How does a small protein hold on to a surface that mixes greasy side chains with charges and exposed backbone groups? That is the problem posed by this site on the endoribonuclease YbeY from Pseudomonadota, where helices, strands and loops meet. All structures and binding effects here are inferred by computation, and none is measured.

Target sequence: MTIVKTVLADQADLPLLQALVASGQELELGIQVVADAEMATLNRAYRGKEGATNVLSFAMNDDEPQPTPMLGDIVIALGVVRREATEFGLPLLDRMAHMMVHGVLHLLGWDHERNEVEADAQEAVEAAILERLGFRMAEG

Starting 65-residue minibinder: PLEDLDDLEFFVAQAAEASGEADEELAAQALERYDRPTRDRFLDFLEEEYGDEVSPAFLARWRAR

Predicted complex (target, then binder):
């Protein structure tokens, strides 16, 4: 997928990716788009929260003592993302692309919830990648 | 624009699976981004894989552009 390849290329200097490239292993990840009801089940099961969220990601390298080429899984809620796209005046496609970029960065170790500086840095990276791919994102 | 169709085909297929029907709005947004030869390949994909779900009028409209 071009979106995934673009994120991986943008992040090629990460020690995780340098180690996996040096090992010669093929990188893998899972991506799934689900209905809001299924997302709500996952959000409760894995985050202890009620309702659907726009994207969940399950990073395999956060808890791994050695880098693994299976980066993890990304799950995107179609209904939430559609409503957000409408709210922000964006095409659904663009909002879905943003959620995929966001999810891949999370699988690579980005954590926008840690602090505002890291959140701002992640948003800037997302904006640059989306601009390169020709997608709009919400301001703010 | 995207260099190949696998991202857009993936999004359309996944959205159709999640909703139980082809998403013509998502497909139209994808079609707006491509030149004519790329759009024709994407329309062939939609017709082959989702021809029973995507309206003939939708396909005809985009093929005529």
């Amino acid at each position: 997928m071009t979106i995934v390849k673009t994120v991986l290329a943008d992040q090629a200097d990460l020690p995780l990716l340098q180690a996996l490239v040096a090992s010669g292993q093929e990188l893998e990840l899972g991506i799934q788009v689900v209905a809001d009801a299924e997302m709500a089940t996952l959000n409760r099961a894995y985050r202890g929260k009620e309702g659907a969220t726009n994207v969940l990601s399950f990073a395999m390298n956060d808890d791994e003592p050695q880098p693994t080429p299976m980066l993890g899984d990304i799950v995107i809620a179609l209904g939430v993302v559609r409503r957000e796209a409408t709210e922000f005046g964006l095409p659904l496609l663009d909002r879905m692309a943003h959620m995929m970029v966001h999810g891949v960065l999370h699988l690579l170790g980005w954590d926008h919830e840690r602090n505002e500086v890291e959140a701002d840095a992640q948003e800037a990276v997302e904006a640059a990648i989306l601009e390169r791919l020709g997608f709009r994102m919400a301001e703010g | 624009p995207l260099e190949d169709l696998d991202d857009l085909e993936f999004f359309v297929a996944q959205a159709a699976e999640a909703s139980g029907e082809a998403d013509e709005e998502l497909a139209a947004q994808a079609l707006e981004r491509y030149d004519r030869p790329t759009r024709d390949r994407f329309l062939d994909f939609l017709e082959e894989e989702y021809g029973d779900e995507v309206s003939p009028a939708f396909l005809a409209r985009w093929r005529a552009r």

Replacements are always in the binder, and the residues they contact belong to the target.

## Variant 1

Problem: p.Gln14Phe and p.Gln29Arg replace glutamines that hydrogen-bond to target backbone, Gln14 at Val33 and Gln29 at Leu92 and Leu93. Compared with the starting design, has predicted binding improved?

Solution: No, it has declined, and no reliable pose emerges. Phenylalanine cannot form those bonds, and arginine differs in reach and charge, so either could be responsible.

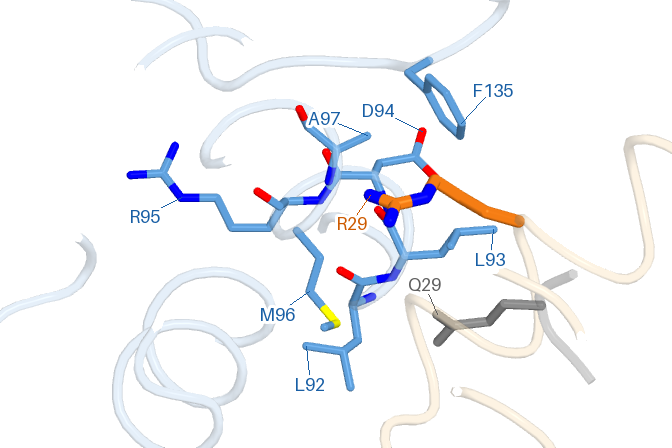
p.Gln29Arg laid onto the earlier pose near target Leu92 and Leu93, with the old side chain gray, the new orange and target residues blue. The close-ups each come from a single predicted structure, whose polar contacts are dashed; the text follows the consensus of the predictions, so the two can differ.

## Variant 2

Problem: p.Phe11Met replaces a first-helix ring lying against target Ile3, Leu93, Met96, Ala97 and Met100. p.Tyr50Phe changes a third-helix residue with no lasting contact. What are they likely to do to binding?

Solution: Likely enhance it, by prediction, and both are carried forward. Met11 keeps Leu93, Met96 and Met100, binder Gln29 settles against Leu93, and Phe50 stays off the interface. Flexible methionine may fit this hydrophobic patch more comfortably, though neither replacement is tested alone.

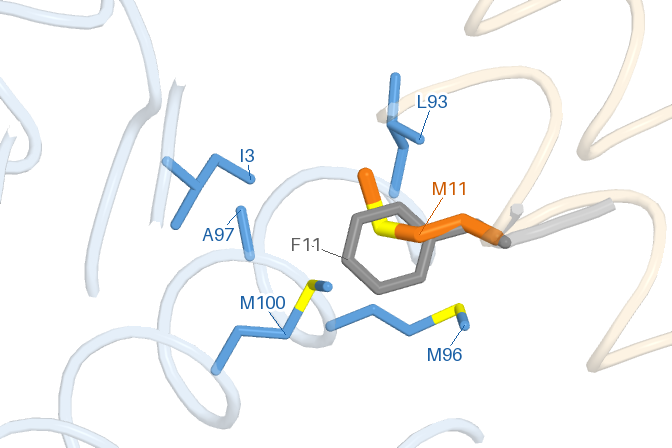
p.Phe11Met among target Ile3, Leu93, Met96, Ala97 and Met100.

## Variant 3

Problem: p.Ala18Ser alters a methyl nestled against target Val33, Val34 and Leu78. p.Arg33Ala removes a side chain that pairs with Asp94, bonds to the Gly134 backbone and touches Phe135. Is it correct that this outperforms the best design so far in predicted binding?

Solution: Incorrect; it underperforms badly, with no dependable pose. A hydroxyl may be unwelcome among greasy neighbours, and alanine cannot supply arginine's polar links.

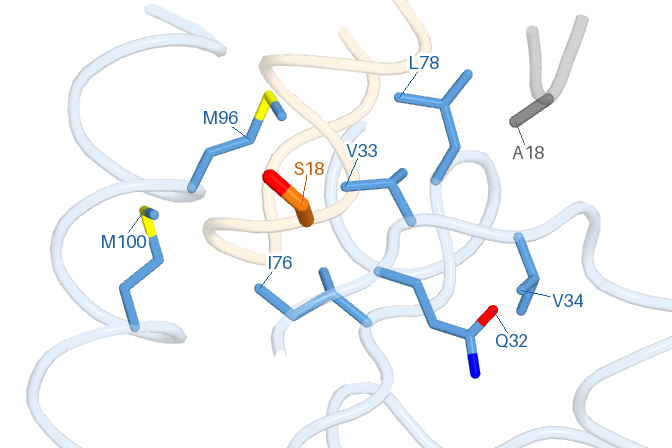
p.Ala18Ser laid onto the earlier pose near target Val33, Val34 and Leu78.

## Variant 4

Problem: This variant combines p.Asp7Leu, p.Leu8Trp and p.Asp23Leu. Asp7 hydrogen-bonds to the backbone of target Thr2 and Ile3, Leu8 touches Leu93, and Asp23 forms a salt bridge with Arg82. Has predicted binding improved?

Solution: No, it has declined sharply, and the binder cannot be placed with confidence. Leucines can make neither aspartate's polar contacts, and tryptophan may add crowding.

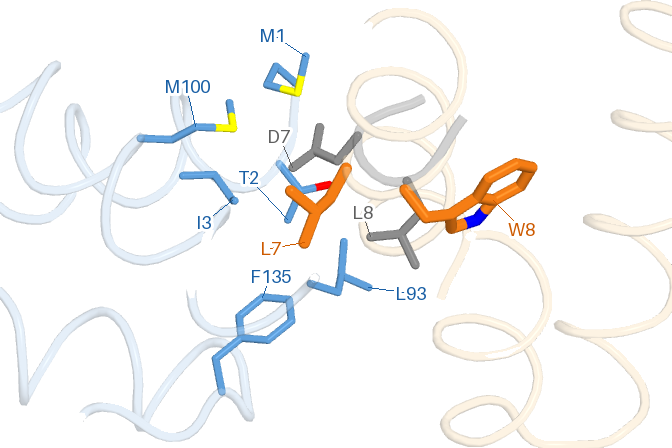
p.Asp7Leu and p.Leu8Trp near target Met1, Thr2, Ile3 and Leu93.

## Variant 5

Problem: p.Asp7Thr and p.Gln29Thr put threonine where the binder bonds to target backbone, at Thr2 and Ile3 and at Leu92 and Leu93 respectively. What is the likely effect on binding?

Solution: It is predicted to diminish greatly, leaving the pose uncertain. Threonine can hydrogen-bond, but its short, branched side chain probably cannot reproduce either geometry.

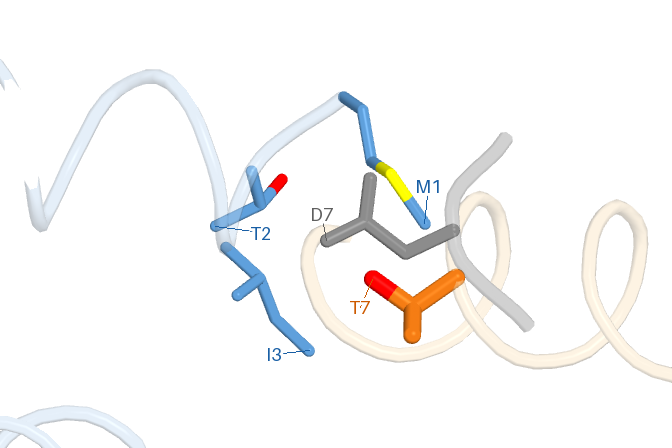
p.Asp7Thr beside target Met1, Thr2 and Ile3.

## Variant 6

Problem: p.Asp4Asn, p.Asp7Asn and p.Asp23Ser neutralize the aspartates that respectively graze target Thr2, bond to the Thr2 and Ile3 backbone, and pair with Arg82. Does this outperform the best design so far?

Solution: No; it is predicted to underperform by a wide margin, without a trustworthy pose. Asparagine keeps aspartate's shape but trades an acceptor for a donor, which may suit backbone NH groups poorly. Losing the salt bridge could also matter.

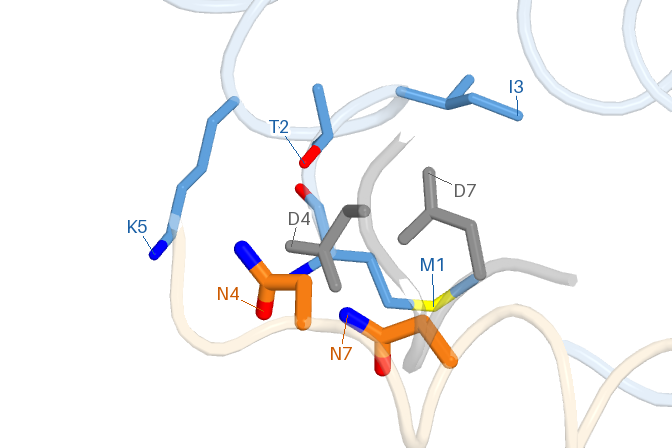
p.Asp7Asn and p.Asp4Asn laid onto the earlier pose near target Met1, Thr2 and Ile3.

## Variant 7

Problem: p.Leu8Tyr enlarges a residue touching target Leu93, and p.Phe10Tyr adds a hydroxyl to a ring resting on Met1, Ile31 and Met100. Has predicted binding improved?

Solution: No, it has declined. Tyr8 reaches Ile3, Leu93 and Phe135. Tyr10 bonds to the Ile31 backbone but leaves both methionines. Binder Asp7 gains target Val4 and Met100, while binder Ala18 loses Leu78. The new contacts may not repay the disturbed packing.

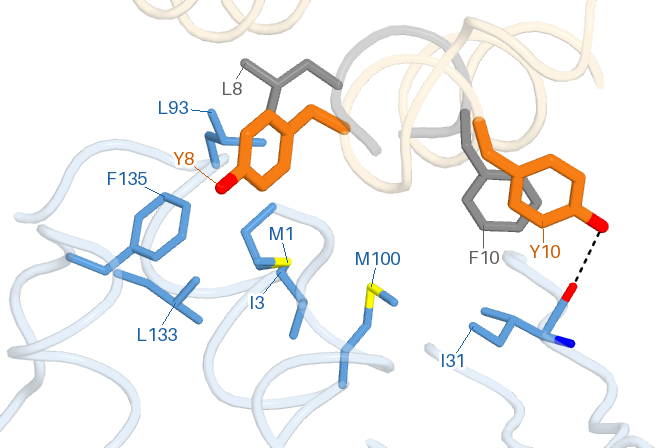
p.Leu8Tyr and p.Phe10Tyr near target Ile3, Ile31, Leu93 and Met100.

## Variant 8

Problem: p.Asp7Met replaces the residue bonded to the backbone of target Thr2 and Ile3, and p.Asp23Ala replaces the partner of Arg82. What are they likely to do to binding?

Solution: Likely diminish it severely, with no credible pose computed. Every loss of Asp7 so far has ended this way, even with Asp23 intact. That suggests its carboxylate is an anchor, although it never changes alone.

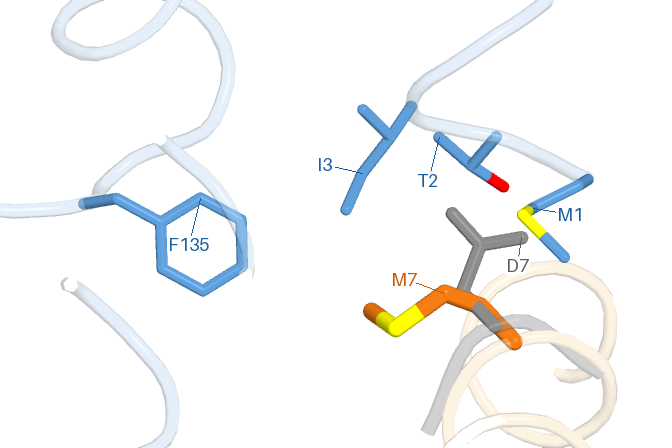
p.Asp7Met beside target Met1, Thr2 and Ile3.

## Variant 9

Problem: p.Asp4Ala trims a loop residue that grazes target Thr2, and p.Leu8Gly removes a side chain touching Leu93. Is it correct that this outperforms the best design so far in predicted binding?

Solution: Correct; it does so by a wide margin, and both replacements are kept. Neither new residue holds a steady contact, but binder Ala30 now meets Leu93. Removing bulk may let the second helix sit closer, though the contacts explain little of so large a gain.

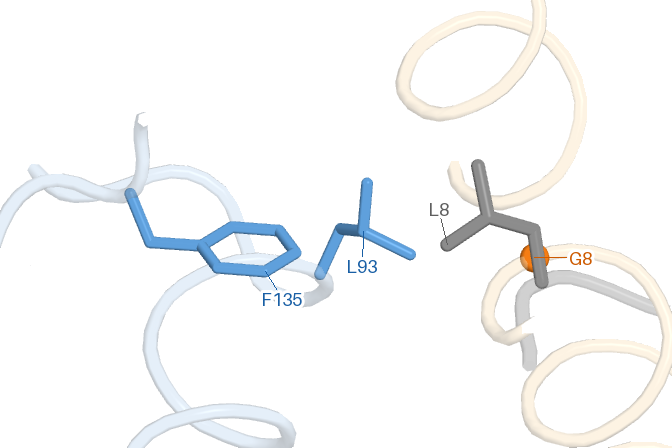
p.Leu8Gly near target Leu93 and Phe135.

## Variant 10

Problem: p.Ala4Asp restores the loop aspartate, and p.Glu9Thr changes the first helix. Neither old residue has a lasting target contact. Has predicted binding improved?

Solution: No, it has declined. Neither new residue engages the target, and binder Phe10 loses Met100. Threonine favors helices less than glutamate does, but the contacts leave the cause open.

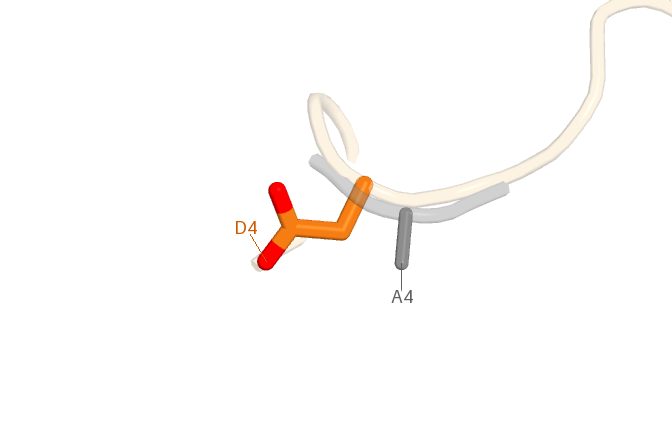
p.Ala4Asp, with no target residue near enough to draw.

## Variant 11

Problem: p.Gln14Ala shortens the residue bonded to the backbone of target Val33, and p.Ser19Thr enlarges one that brushes Leu78. What is the likely effect on binding?

Solution: It is predicted to diminish greatly. Ala14 touches Val33 without the hydrogen bond, and Thr19 still only brushes Leu78. The binder shifts, parting its Phe10 from Met100, Ala18 from Leu78 and Leu26 from Met96. The glutamine's bond may help hold the helix in register.

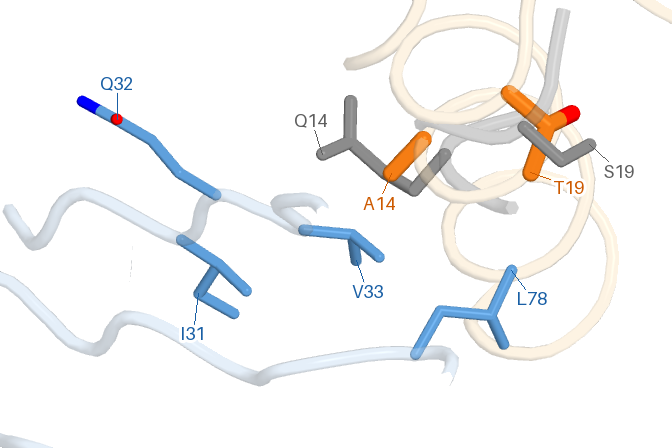
p.Gln14Ala and p.Ser19Thr near target Val33 and Leu78.

## Variant 12

Problem: This variant combines p.Gln14Tyr, p.Ala18Pro and p.Leu26Ile. Gln14 bonds to target Val33, Ala18 fits against Val33, Val34 and Leu78, and Leu26 lies on Leu92, Leu93 and Met96. Does it outperform the best design so far?

Solution: No; it is predicted to fall far short, with no reliable placement. Proline can disrupt a helix, tyrosine lacks glutamine's amide, and isoleucine branches closer to the backbone. Any could be responsible.

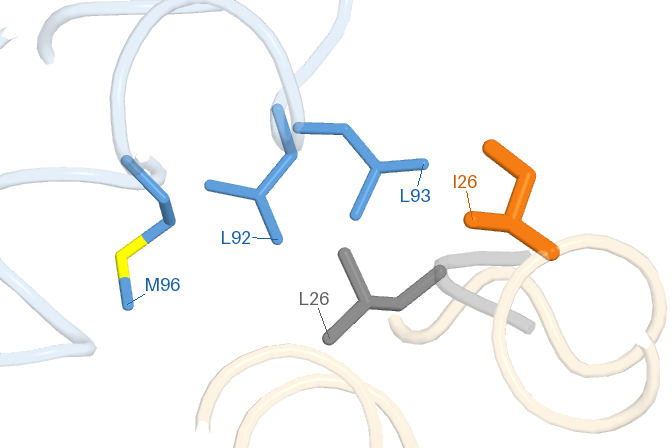
p.Leu26Ile beside target Leu92, Leu93 and Met96.

## Variant 13

Problem: p.Leu5Tyr, p.Met11Trp and p.Ala15Tyr add rings to the first helix. Leu5 skims target Met1, Met11 rests on Leu93, Met96 and Met100, and Ala15 touches Leu78. Has predicted binding improved?

Solution: No, it has declined sharply. Trp11 adds Ile3 and Val33, Tyr15 keeps Leu78, Tyr5 makes no lasting contact, and binder Glu3 gains a backbone bond to Thr2. However, binder Leu26 loses Met96 and Ala30 loses Leu93, suggesting that the bulk props the second helix away.

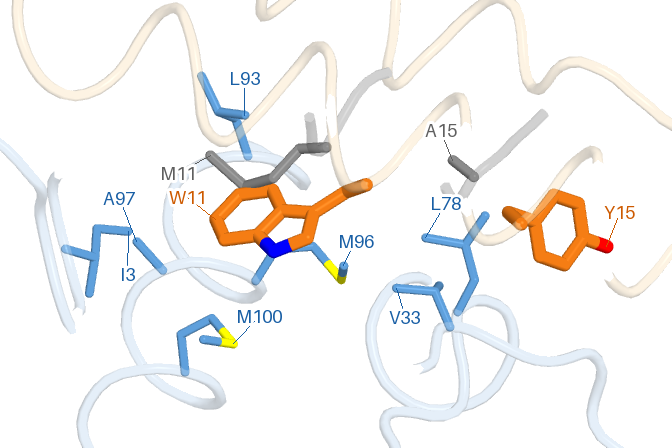
p.Met11Trp and p.Ala15Tyr near target Leu78, Leu93, Met96 and Met100.

## Variant 14

Problem: This variant combines p.Glu3Leu, p.Ala4Asp and p.Asp40Glu. Glu3 only skims target Met1, while Ala4 and the third helix's Asp40 have no steady contacts. What is it likely to do to binding?

Solution: Likely enhance it, by prediction, and all three are kept. Leu3 meets Phe135, Asp4 hydrogen-bonds to Thr2, and binder Pro1 settles on Leu133 and Gly134. Glu40 stays off the interface. Binder Ala30 loses Leu93, and binder Arg33 loses a bond to the Leu133 backbone. Leucine may secure the loop and so position Asp4, which found no partner in variant 10.

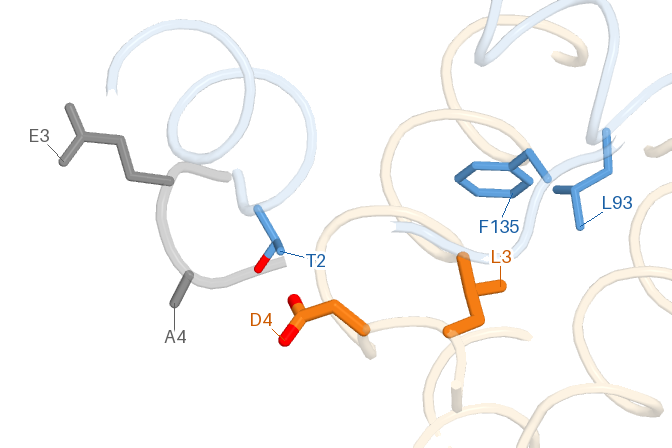
p.Glu3Leu and p.Ala4Asp near target Thr2 and Phe135, with the old binder laid onto the new pose.

## Variant 15

Problem: This variant combines p.Ala18Ser, p.Leu26Phe and p.Arg33Ile. Ala18 sits against target Val33, Val34 and Leu78, Leu26 against Leu92, Leu93 and Met96, and Arg33 contacts Gly134 and Phe135. Is it correct that it outperforms the best design so far in predicted binding?

Solution: Incorrect; it underperforms badly, and its pose is unresolved. Serine brings polarity to a greasy spot, phenylalanine may crowd, and isoleucine cannot replace arginine's hydrogen bond.

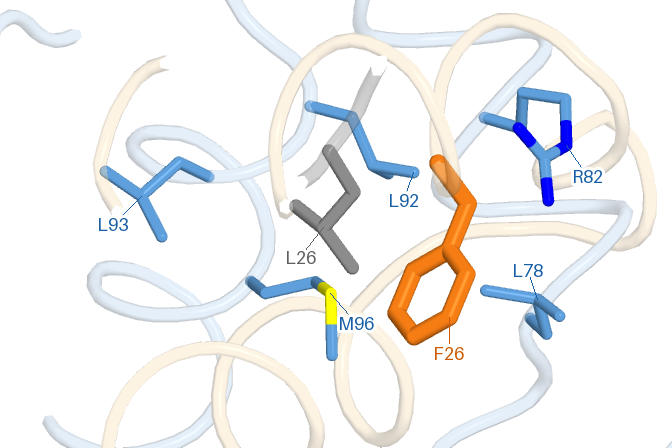
p.Leu26Phe laid onto the earlier pose near target Leu92, Leu93 and Met96.

## Variant 16

Problem: This variant combines p.Pro1Glu, p.Ala18Glu and p.Arg33His. Pro1 touches target Leu133 and Gly134, Ala18 faces Val33, Val34 and Leu78, and Arg33 bonds to the Gly134 backbone. Has predicted binding improved?

Solution: No, it has declined steeply, and no convincing pose remains. Burying charge at position 18 is probably costly, and histidine lacks arginine's reach. Binder Arg33 only ever changes alongside Ala18, so its own importance remains uncertain.

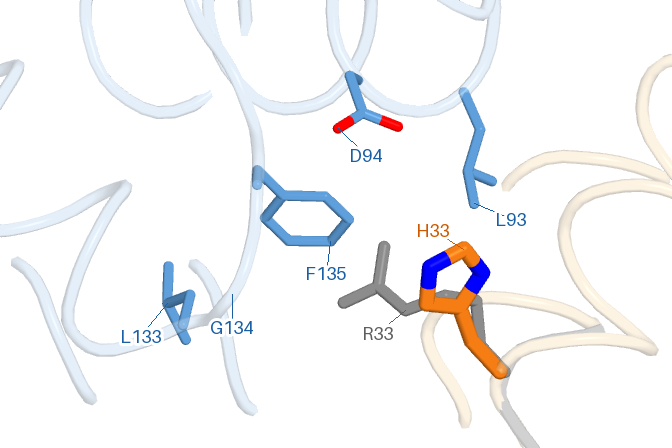
p.Arg33His laid onto the earlier pose near target Asp94, Gly134 and Phe135.

## Variant 17

Problem: p.Leu3Phe enlarges the loop residue on target Phe135, and p.Phe10Tyr alters the ring on Met1, Ile31 and Met100. What is the likely effect on binding?

Solution: It is predicted to diminish greatly. Phe3 adds target Ile3 and Leu93, but binder Pro1 loses its contacts and Asp4 no longer nestles against Thr2. Tyr10 again bonds to the Ile31 backbone and leaves Met100. The larger residue may displace the loop, while the hydroxyl may draw the ring off its hydrophobic seat.

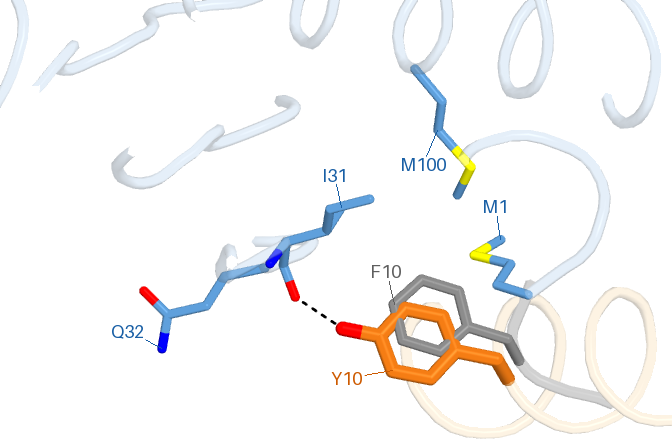
p.Phe10Tyr near target Met1, Ile31 and Met100.

## Variant 18

Problem: p.Asp4Glu lengthens the residue bonded to target Thr2, and p.Phe10Ile replaces the ring on Met1, Ile31 and Met100. Does this outperform the best design so far?

Solution: No; it is predicted to underperform heavily. Neither new residue holds a contact, the binder shifts, and its Pro1 and Leu3 disengage. Isoleucine probably cannot span the ring's patch, and glutamate may overshoot Thr2.

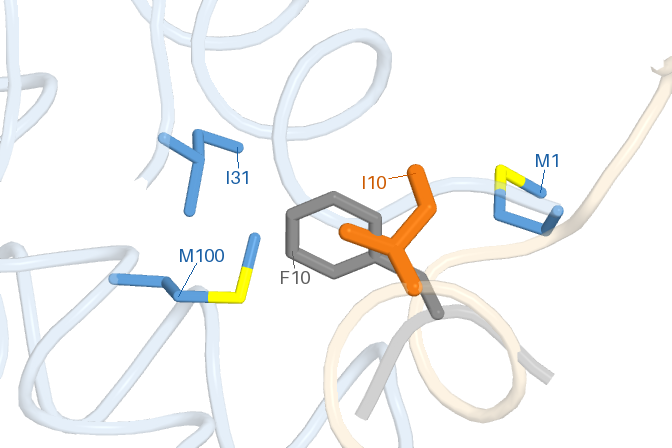
p.Phe10Ile near target Met1, Ile31 and Met100.

## What the target favors

The best design overall is variant 14, predicted to bind far better than the start, with a confidently modelled interface. It carries p.Glu3Leu, p.Leu8Gly, p.Phe11Met, p.Asp40Glu and p.Tyr50Phe.

Its sequence: PLLDLDDGEFMVAQAAEASGEADEELAAQALERYDRPTRERFLDFLEEEFGDEVSPAFLARWRAR

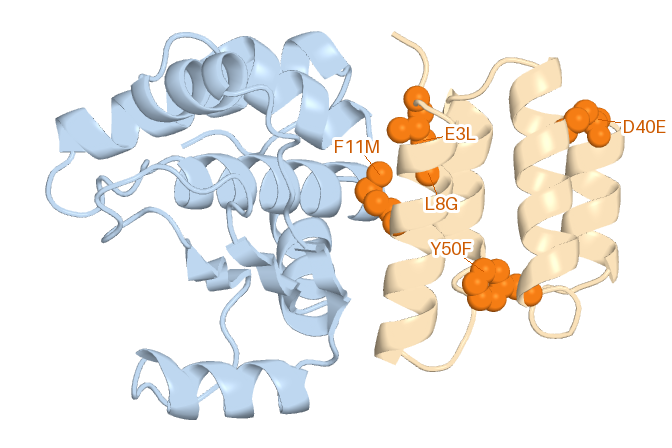
The whole final complex, with the target pale blue, the binder pale orange and side chains that differ from the start as orange spheres.

The predictions favor a closely fitted hydrophobic centre. Binder Phe10 covers target Met1, Ile31 and Met100, while Met11 and Leu26 share Leu93 and Met96. Small residues suit binder positions 8, 15 and 18, and Pro1 and Leu3 hold the loop against target Leu133 to Phe135.

Around that centre, they favor polar side chains that reach target backbone: Asp7 to Thr2 and Ile3, Gln14 to Val33, Gln29 to Leu92 and Leu93, and Arg33 to Gly134. Binder Asp4 bonds to Thr2, and Asp23 pairs with Arg82.

Because replacements always come in groups, these preferences are inferences. The predictions argue against removing the backbone bonds, putting polarity or proline at position 18, replacing Phe10 with tyrosine or isoleucine, and adding large rings at positions 3, 8, 11 or 15, even where they make extra contacts.